Designing a minibinder for a fungal-type protein kinase domain

The surface covered by the binder combines a helical stretch, several strands and a short loop, with arginines scattered among nonpolar side chains. It belongs to a fungal-type protein kinase domain-containing protein from the Agaricales, and the sequence used here may be a single domain of that protein.

Target sequence: MPWPAYVSETFEAIPGGVNGPTDESLFYGPYNTLLTYLFPPTDHYMISPQFKRPPEDWCIDFITVFIVQKTFHPVFFLEIKPPGDYTRRSTRAAADSQMRTQFFDLADVVDLPVIHGVSALGTRLCLYSYRSGNNALTLPASLRMPKEGMARMTEVADEVKAMVAQHQW

Starting binder, a helical miniprotein of 80 residues: SKERRQEALAKLREYYEENPEDYEDLAFLATVMEGYVPPEFAAELRKLGGELDKALDADDEAGQKKAVKKLFKVIEKIFQ

This is the structural model for those sequences.
């Protein structure tokens, strides 16, 4: 089994539908549960939820990002946005810009050959990777939790763990 | 390699041709790609992504298919 049934149940309990909830905080618990399972503290992973300050230039939207750290070194991140942000070009562009900013900020402190990140617009996952030294063109695979997203998130987590295991801090 | 990129694009196009319920995901891909390509391609992606968004909002299946075909033509040019 790729993961416990309870992880899937936390995502299934989130209210759905066309006009489902716009409150991104309903997704914090399910994603925290998922990340804790994938990156457990028994392997010295810490999940740091961060509420990023907007830039001084009139950004009224705060960004919630979960940063995964191995022994206090950032190795992965997941940014959460409301599900409604997926359906409008302007909010899709903002989510992408926020991902690019996060990769830029992490590139100065992460010494891995590839940095992985996930943009989670509700239950829709957009998976990014960034190669050190290059602007990698990211073709996001848009997947849905818990279904297709379960297997893919496990694969990405395993790739991150493999890089971490080979890295000397 | 160029050959592996063309194979990946062909598989992606086949996927969306067989799975039109996922056209929202292609609209998101077009939005992301605007930041990776030269301005002339970014303008085409924005225009065609907007056509797809309008067709999705209107539940216009024929318009959706047309926009998707145009999007893949642009994407194929970008990766030549």
């Amino acid at each position: 089994m790729p993961w416990p049934a309870y992880v899937s149940e936390t995502f299934e309990a989130i209210p759905g539908g066309v006009n489902g909830p716009t409150d991104e905080s309903l997704f914090y618990g399910p994603y925290n549960t998922l990340l804790t399972y994938l990156f457990p503290p028994t392997d010295h992973y810490m999940i740091s939820p961060q509420f990023k300050r907007p830039p001084e230039d009139w950004c009224i939207d705060f960004i919630t990002v979960f940063i995964v750290q191995k022994t206090f070194h950032p190795v992965f991140f997941l940014e959460i946005k409301p599900p409604g942000d997926y359906t409008r070009r302007s909010t899709r562009a903002a989510a992408d810009s926020q991902m690019r900013t996060q990769f830029f900020d992490l590139a100065d402190v992460v010494d891995l050959p590839v940095i992985h990140g996930v943009s989670a617009l509700g239950t829709r996952l957009c998976l990014y990777s960034y190669r050190s030294g290059n602007n990698a063109l990211t073709l996001p695979a848009s997947l849905r939790m818990p279904k297709e997203g379960m297997a893919r998130m496990t694969e990405v987590a395993d790739e991150v763990k493999a890089m971490v295991a080979q890295h000397q801090w | 390699s160029k050959e592996r990129r063309q194979e990946a694009l062909a598989k992606l196009r086949e996927y969306y041709e067989e799975n039109p319920e996922d056209y929202e995901d292609l609209a998101f891909l077009a939005t992301v790609m605007e930041g990776y390509v030269p301005p002339e391609f970014a303008a085409e992606l924005r225009k065609l992504g907007g056509e797809l968004d309008k067709a999705l909002d209107a539940d216009d299946e024929a318009g959706q298919k047309k926009a998707v075909k145009k999007l893949f033509k642009v994407i194929e040019k970008i990766f030549q």

Most of the contact comes from the binder's helix 2. Its Phe28 lies against the target's Tyr86, Arg92, Leu121, Cys126 and Pro140, while its Leu29 and Met33 rest on the target's Leu139. Helices 3 and 4 reach the edges of the site.

All structures and outcomes below come from computational predictions of the interface, not from measurements. Mutations are always in the binder, and each trial is made on, and compared with, the best design so far, called the reference.

Trial 1. Following Gly35Phe, the binder's predicted affinity for the target is about maintained. Gly35, in helix 2, forms a backbone hydrogen bond to the target's Arg100. Phenylalanine instead lays its ring against Ala93 and Arg100 of the target. Nonpolar contact seems to replace polar contact at roughly equal value, and the starting design remains the reference.

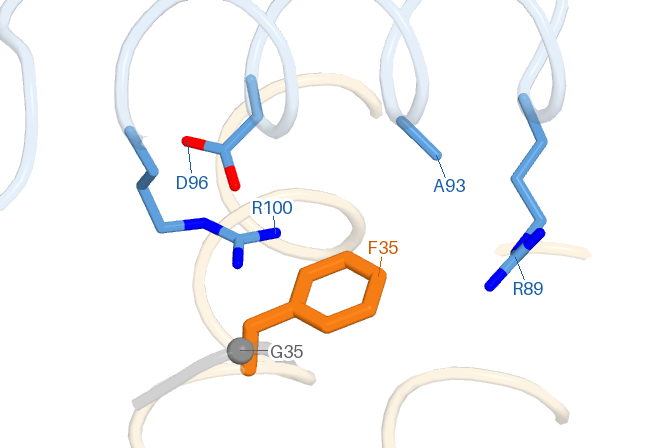
Gly35Phe near the target's Ala93 and Arg100, with the old side chain gray, the new one orange and target residues blue, as in all the close-ups. In every panel, a dashed line is a polar contact in that particular model; the discussion ignores those that don't recur across predictions.

Trial 2. Tyr36Phe + Phe79Ser makes predicted binding little different. Tyr36, in helix 2, rests against the target's Arg100, Ala136 and Leu137 and hydrogen-bonds to the Ala136 backbone. Phenylalanine lacks the hydroxyl and loses that bond, but touches Arg100 and the target's stretch from Leu137 to Pro140. In helix 4, Ser79 gives up the contacts of Phe79 with the target's Leu137 and Leu139. Either these changes matter little or they offset each other. Neither mutation is kept.

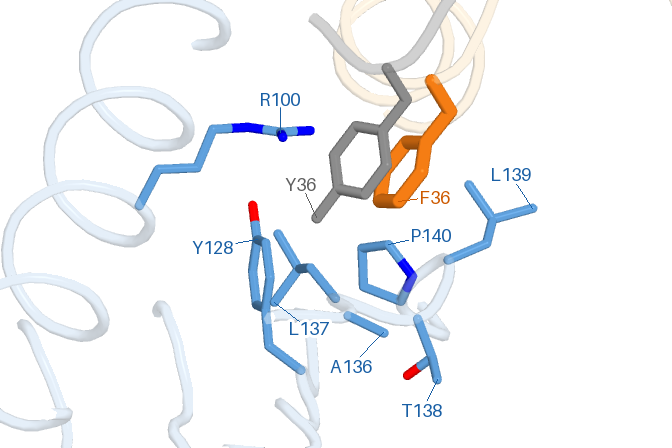
Tyr36Phe beside the target's Arg100 and the segment from Ala136 to Pro140.

Trial 3. The Thr31Val + Tyr36Asn variant's computed affinity probably stays level with the reference. Thr31, in helix 2, hydrogen-bonds to the target's Arg92 and touches Ala93. Valine, similar in shape but nonpolar, loses the bond while lying against Arg92, Ala93 and Asp96. Asn36 trades the tyrosine's contacts for a hydrogen bond to the target's Arg100, and the binder's Val32 shifts from the target's Asp96 to Tyr128. The pair is not kept, but it suggests that position 36 can do without an aromatic ring.

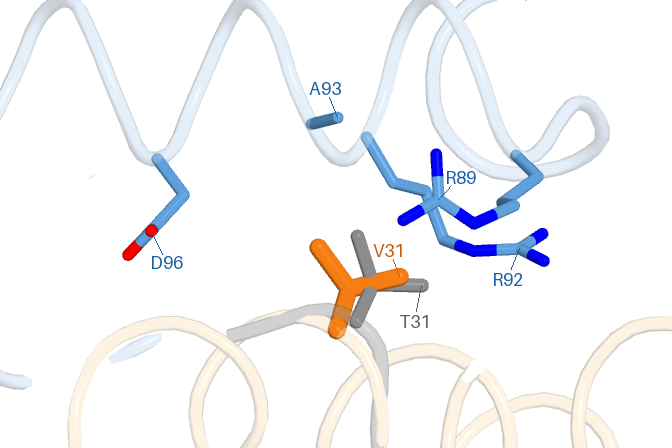
Thr31Val next to the target's Arg92, Ala93 and Asp96.

Trial 4. With Phe28Trp + Tyr36Phe, modelled affinity holds near that of the reference. The larger ring of Trp28 still meets the target's Tyr86, Arg92, Leu121 and Cys126, gaining Arg124 and Leu125 but leaving Pro140. Phe36 touches only the target's Arg100 and Leu137, and the binder's Val32 picks up the target's Tyr128. The site around position 28 apparently has room for a bigger aromatic group, though the pair brings no net benefit and is dropped.

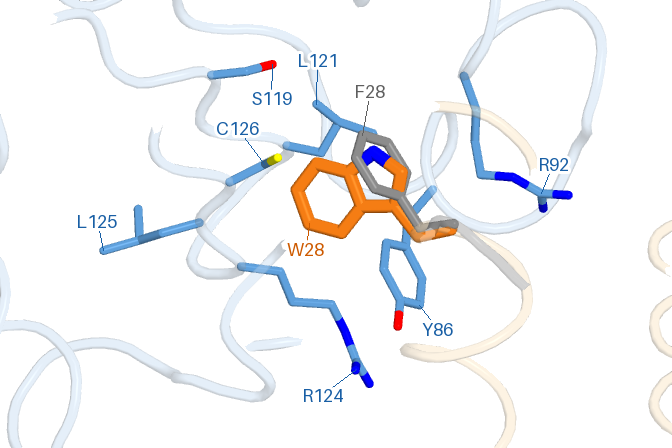
Phe28Trp among the target's Tyr86, Arg92, Leu121, Arg124 and Cys126.

Trial 5. Asp22Leu makes predicted binding stronger. Asp22, in helix 2, forms a salt bridge with the target's Arg144, whereas leucine only grazes that residue, and the binder's Phe28 also loses touch with the target's Leu121. These losses do not explain the gain. One possibility is that thinning a cluster of acidic residues lets the rest pair better, since the binder's Asp25 now bridges to Arg144. Leu22 is carried forward in the new reference.

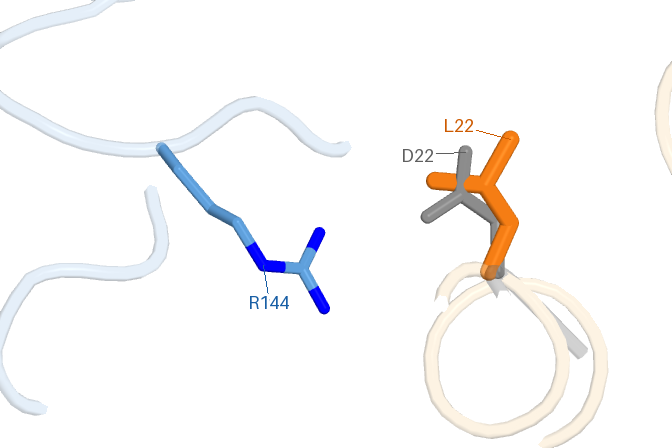
Asp22Leu beside the target's Arg144.

Trial 6. The Asp25Phe variant's predicted affinity probably sinks below the reference. Asp25, in helix 2, hydrogen-bonds to the target's Tyr86, touches Ser142 and pairs with Arg144. Phenylalanine retains a backbone hydrogen bond to Tyr86 and lies along Pro140, Ala141 and Ser142, while the binder's Phe28 regains the target's Leu121. The added nonpolar contact does not seem to repay the lost salt bridge, so Asp25 stays.

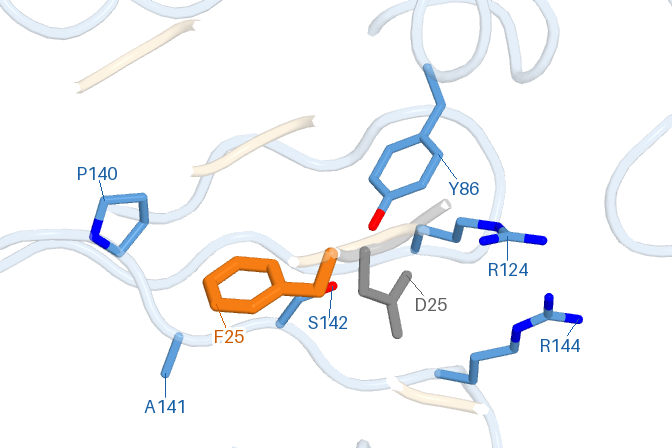
Asp25Phe near the target's Tyr86, Pro140, Ser142 and Arg144.

Trial 7. After Glu24Leu + Asp25Ile, expected affinity decreases sharply. In the reference, Glu24 of helix 2 leans on the target's Tyr86 and forms a salt bridge with Arg124, next to the bridge from Asp25 to Arg144. The variant cannot be placed reliably on the target, so its contacts are unknown. Stripping the negative charge that faces these arginines is a plausible cause and agrees with trial 6, although the share of each mutation cannot be separated. Both are discarded.

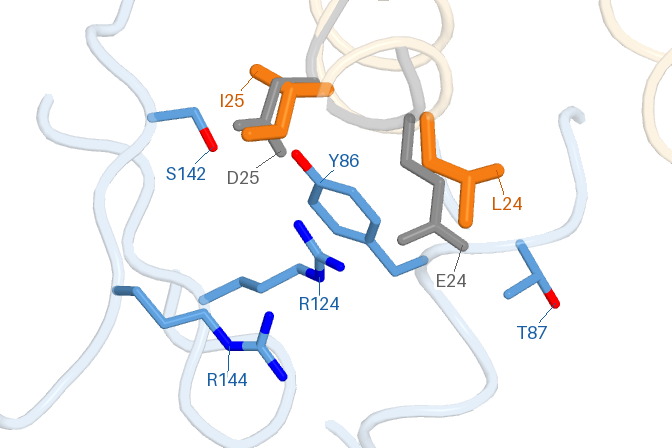
Glu24Leu + Asp25Ile, with the target's Tyr86, Arg124, Ser142 and Arg144.

Trial 8. Asp53Ser + Phe79Leu makes predicted binding much weaker. Asp53, in helix 3, forms a salt bridge with the target's Arg92, a residue that the binder's Phe28 and Thr31 also contact. Phe79 by now only brushes the target's Leu139. No dependable bound arrangement emerges for the variant, and it is dropped. Since position 79 accepted serine in trial 2, suspicion falls mainly on position 53, where a short, neutral side chain cannot supply the charge.

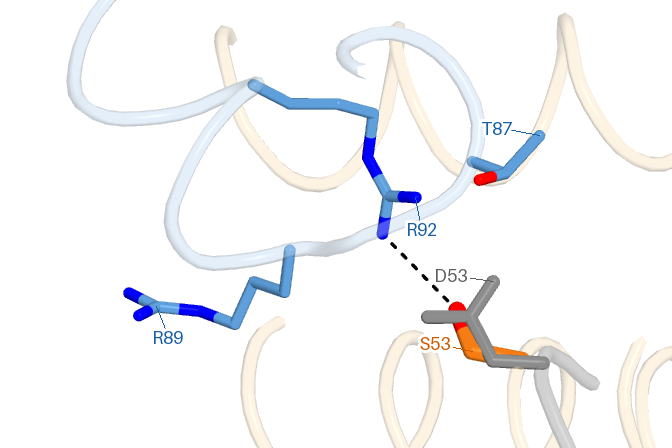
Asp53Ser near the target's Thr87, Arg89 and Arg92.

Trial 9. The Asp53Glu + Phe79Val variant's computed affinity probably falls far below the reference. Again the model finds no trustworthy placement. Glutamate keeps the charge that pairs with the target's Arg92 but carries it one methylene farther out, so this salt bridge may depend on reach as well as charge. Val79 could also contribute, since a beta-branched residue is less suited to a helix. The reference is unchanged.

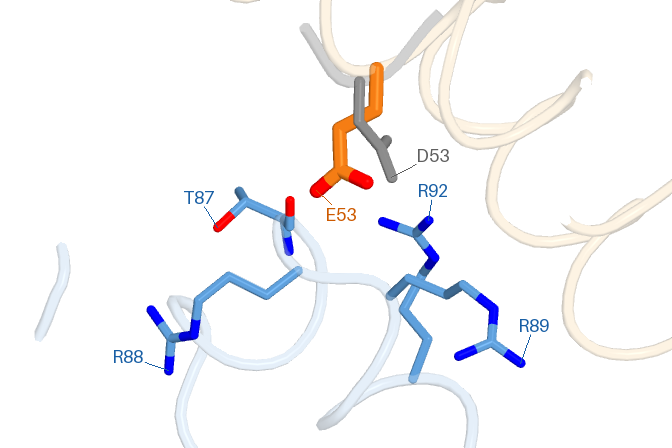
Asp53Glu with the target's Thr87, Arg88, Arg89 and Arg92.

Trial 10. Predicted affinity following Val32Tyr drops steeply. Val32 sits on helix 2 in the middle of the interface, between the target's Asp96 and Pro140. With tyrosine there, the binder's position on the target becomes uncertain. The likely reading is steric: a space that suits valine may not hold a long phenolic side chain without pushing the helix away. Val32 is retained.

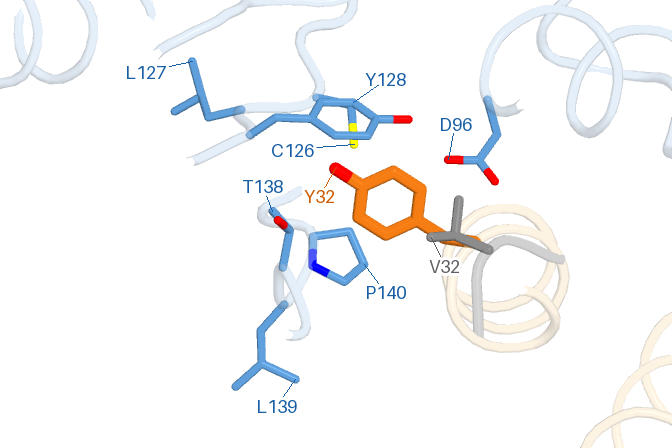
Val32Tyr near the target's Asp96, Tyr128 and Pro140.

Trial 11. Glu34Asp + Tyr36His makes modelled binding weaker. Glu34, in helix 2, forms a salt bridge with the target's Arg89, but the shorter aspartate holds no lasting contact. Tyr36 in this reference lies against the target's Arg100 and Leu137 to Leu139, with hydrogen bonds to the backbone of Leu137 and Thr138; histidine touches only Leu137. Both positions lose contacts, though the earlier tolerance at position 36 makes the missing salt bridge the likelier cause. Neither mutation is kept.

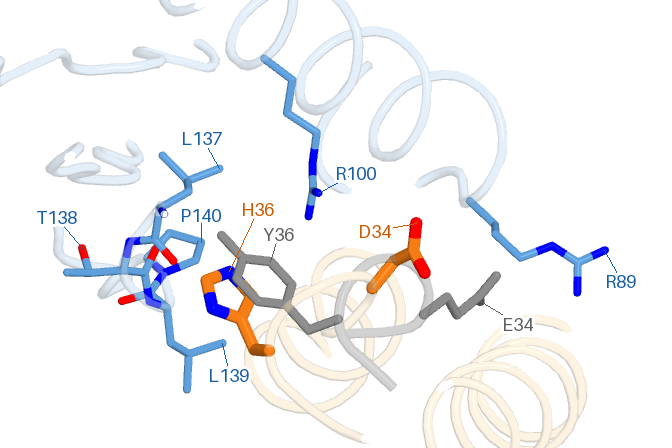
Glu34Asp + Tyr36His, with the target's Arg89, Arg100 and Leu137 to Pro140.

Trial 12. The Leu22Asp + Asp53Asn variant's expected affinity probably lies far below the reference. No reliable complex is predicted, and the variant is dropped. Restoring Asp22 presumably gives back the gain of trial 5, but it also makes this simply the starting design with Asn53. That design has a defined interface, so the comparison points to position 53. Asparagine has nearly the shape of aspartate without its charge, which supports the importance of the salt bridge to the target's Arg92.

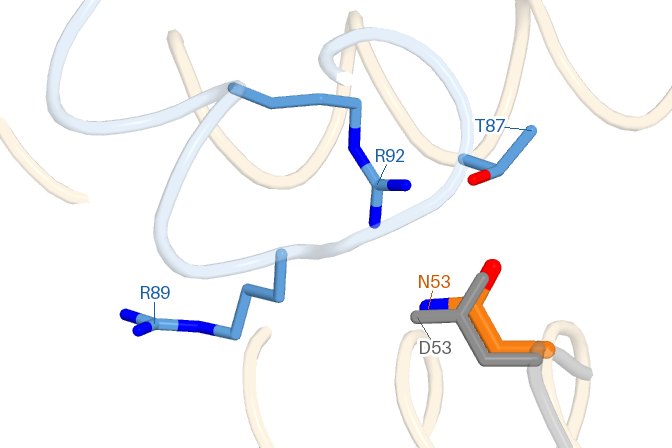
Asp53Asn near the target's Thr87, Arg89 and Arg92.

Trial 13. With Tyr36Arg + Arg46Lys, predicted affinity increases over the reference. Arg36 gives up the tyrosine's contact with the target's Leu137, keeps a hydrogen bond to the Thr138 backbone and contact with Leu139, and forms a new salt bridge with Asp96. It also brings a positive charge close to the target's Arg100. In helix 3, Lys46 lies against the like-charged Arg89 of the target, much as Arg46 did. The new bridge is an appealing explanation, but neither mutation is tested alone. Both pass into the new reference.

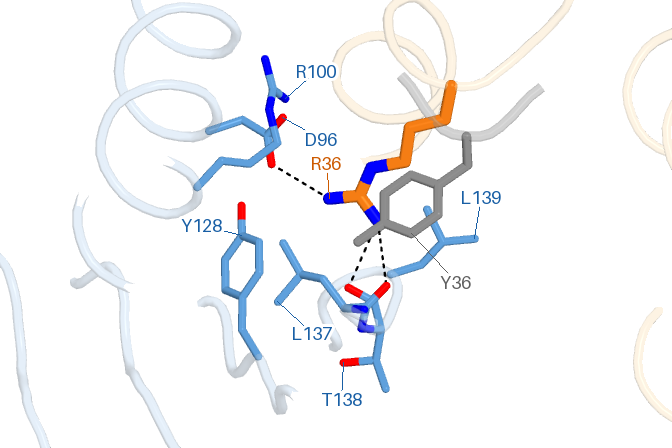
Tyr36Arg among the target's Asp96, Arg100, Thr138 and Leu139.

Trial 14. Glu34Leu + Arg36Tyr makes computed binding far weaker. The mutations remove the charges that pair with the target's Arg89 and Asp96, and the binder no longer settles into a credible position. Earlier designs dock with Tyr36, so the reversion alone seems an unlikely cause of so large a fall. Loss of the carboxylate at position 34 is the more probable one. The pair is discarded.

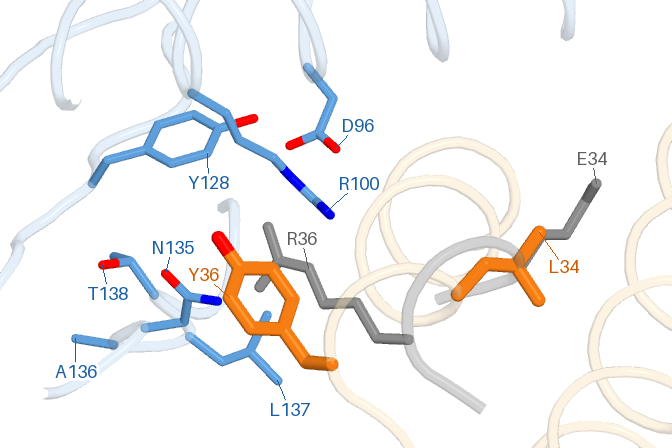
Glu34Leu + Arg36Tyr, with the target's Asp96, Arg100, Leu137 and Thr138.

Trial 15. The Glu34His variant's predicted affinity probably sinks well below the reference, by a large margin. Its placement on the target is unresolved, and this time a single mutation is responsible. Histidine is polar but cannot offer a negative charge to the target's Arg89. Together with the aspartate and leucine variants, this suggests that position 34 needs both the charge and the length of glutamate, which stays.

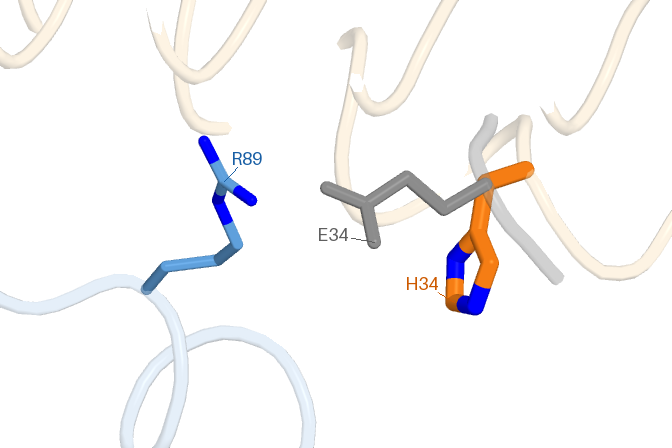
Glu34His beside the target's Arg89.

Trial 16. Modelled affinity after Leu29Val + Lys46Tyr decreases greatly. Val29, in helix 2, still touches the target's Leu139, and Tyr46 still lies against the target's Arg89, now without the charge repulsion. The binder's Arg36 loses contact with Leu139. Such small changes do not account for the size of the drop. Valine may fill its space or support the helix less well, or tyrosine may crowd Arg89, but the trial cannot distinguish these ideas. Neither mutation is kept.

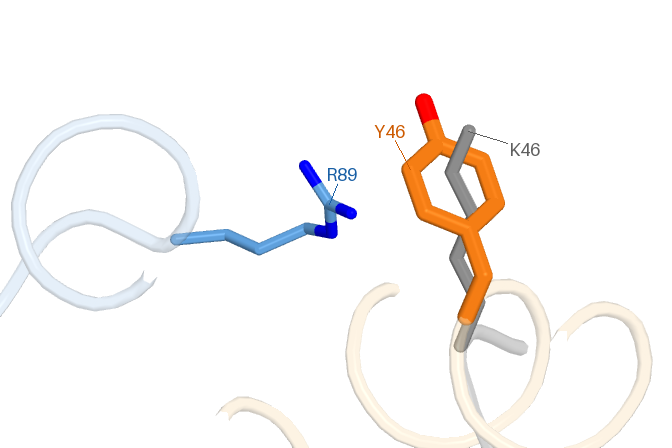
Lys46Tyr against the target's Arg89.

Trial 17. Gly35Phe, made on the current reference, strengthens predicted binding. Here Gly35 has no persistent contact with the target, and phenylalanine adds one with Ala93, although the binder's Arg36 loses touch with the target's Leu139. In trial 1 the same mutation cost a backbone hydrogen bond to the target's Arg100; now there is no such bond to give up, which may explain the difference. The value of a mutation depends on its surroundings, and Phe35 is kept.

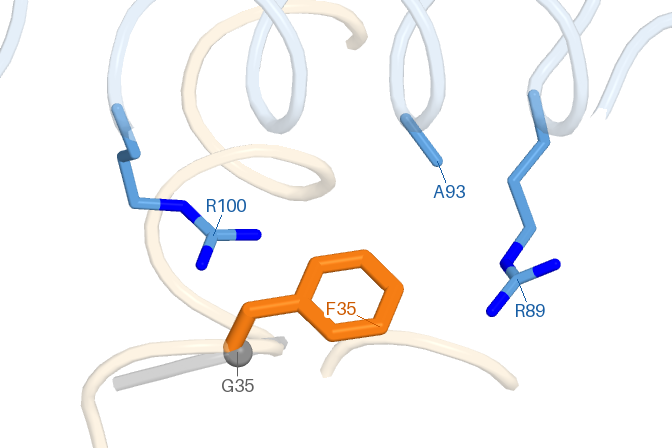
Gly35Phe near the target's Arg89, Ala93 and Arg100.

The best design overall carries Asp22Leu + Gly35Phe + Tyr36Arg + Arg46Lys. It is predicted to bind far better than the starting design, and its interface is modelled with confidence.

Final binder: SKERRQEALAKLREYYEENPELYEDLAFLATVMEFRVPPEFAAELKKLGGELDKALDADDEAGQKKAVKKLFKVIEKIFQ

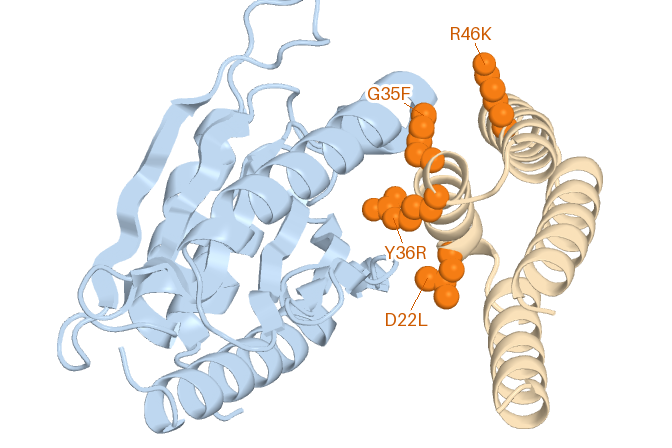
The whole final complex, with the target pale blue, the binder pale orange and the side chains that differ from the start as orange spheres.

For this target, the predictions favor a helix with a nonpolar center, flanked by acidic side chains that reach the target's arginines. The clearest preferences are for the binder's Glu34 opposite Arg89 and Asp53 opposite Arg92. The binder's Asp25 is also favored, beside Glu24, facing the target's Tyr86, Arg124 and Arg144. Acid is not preferred everywhere, however, since leucine does better at position 22.

In the center, the models support an aromatic ring at binder position 28, a compact residue such as valine at 32, and Leu29 and Met33 against the target's Leu139, though Met33 is never varied. They favor Arg36, facing the target's Asp96, together with Lys46, and in that setting Phe35 over the target's Ala93. Positions 31 and 79 appear more forgiving. The predictions argue against neutralizing or resizing the acids at 34 and 53, making position 25 nonpolar, putting a bulky ring at 32, and combining Val29 with Tyr46.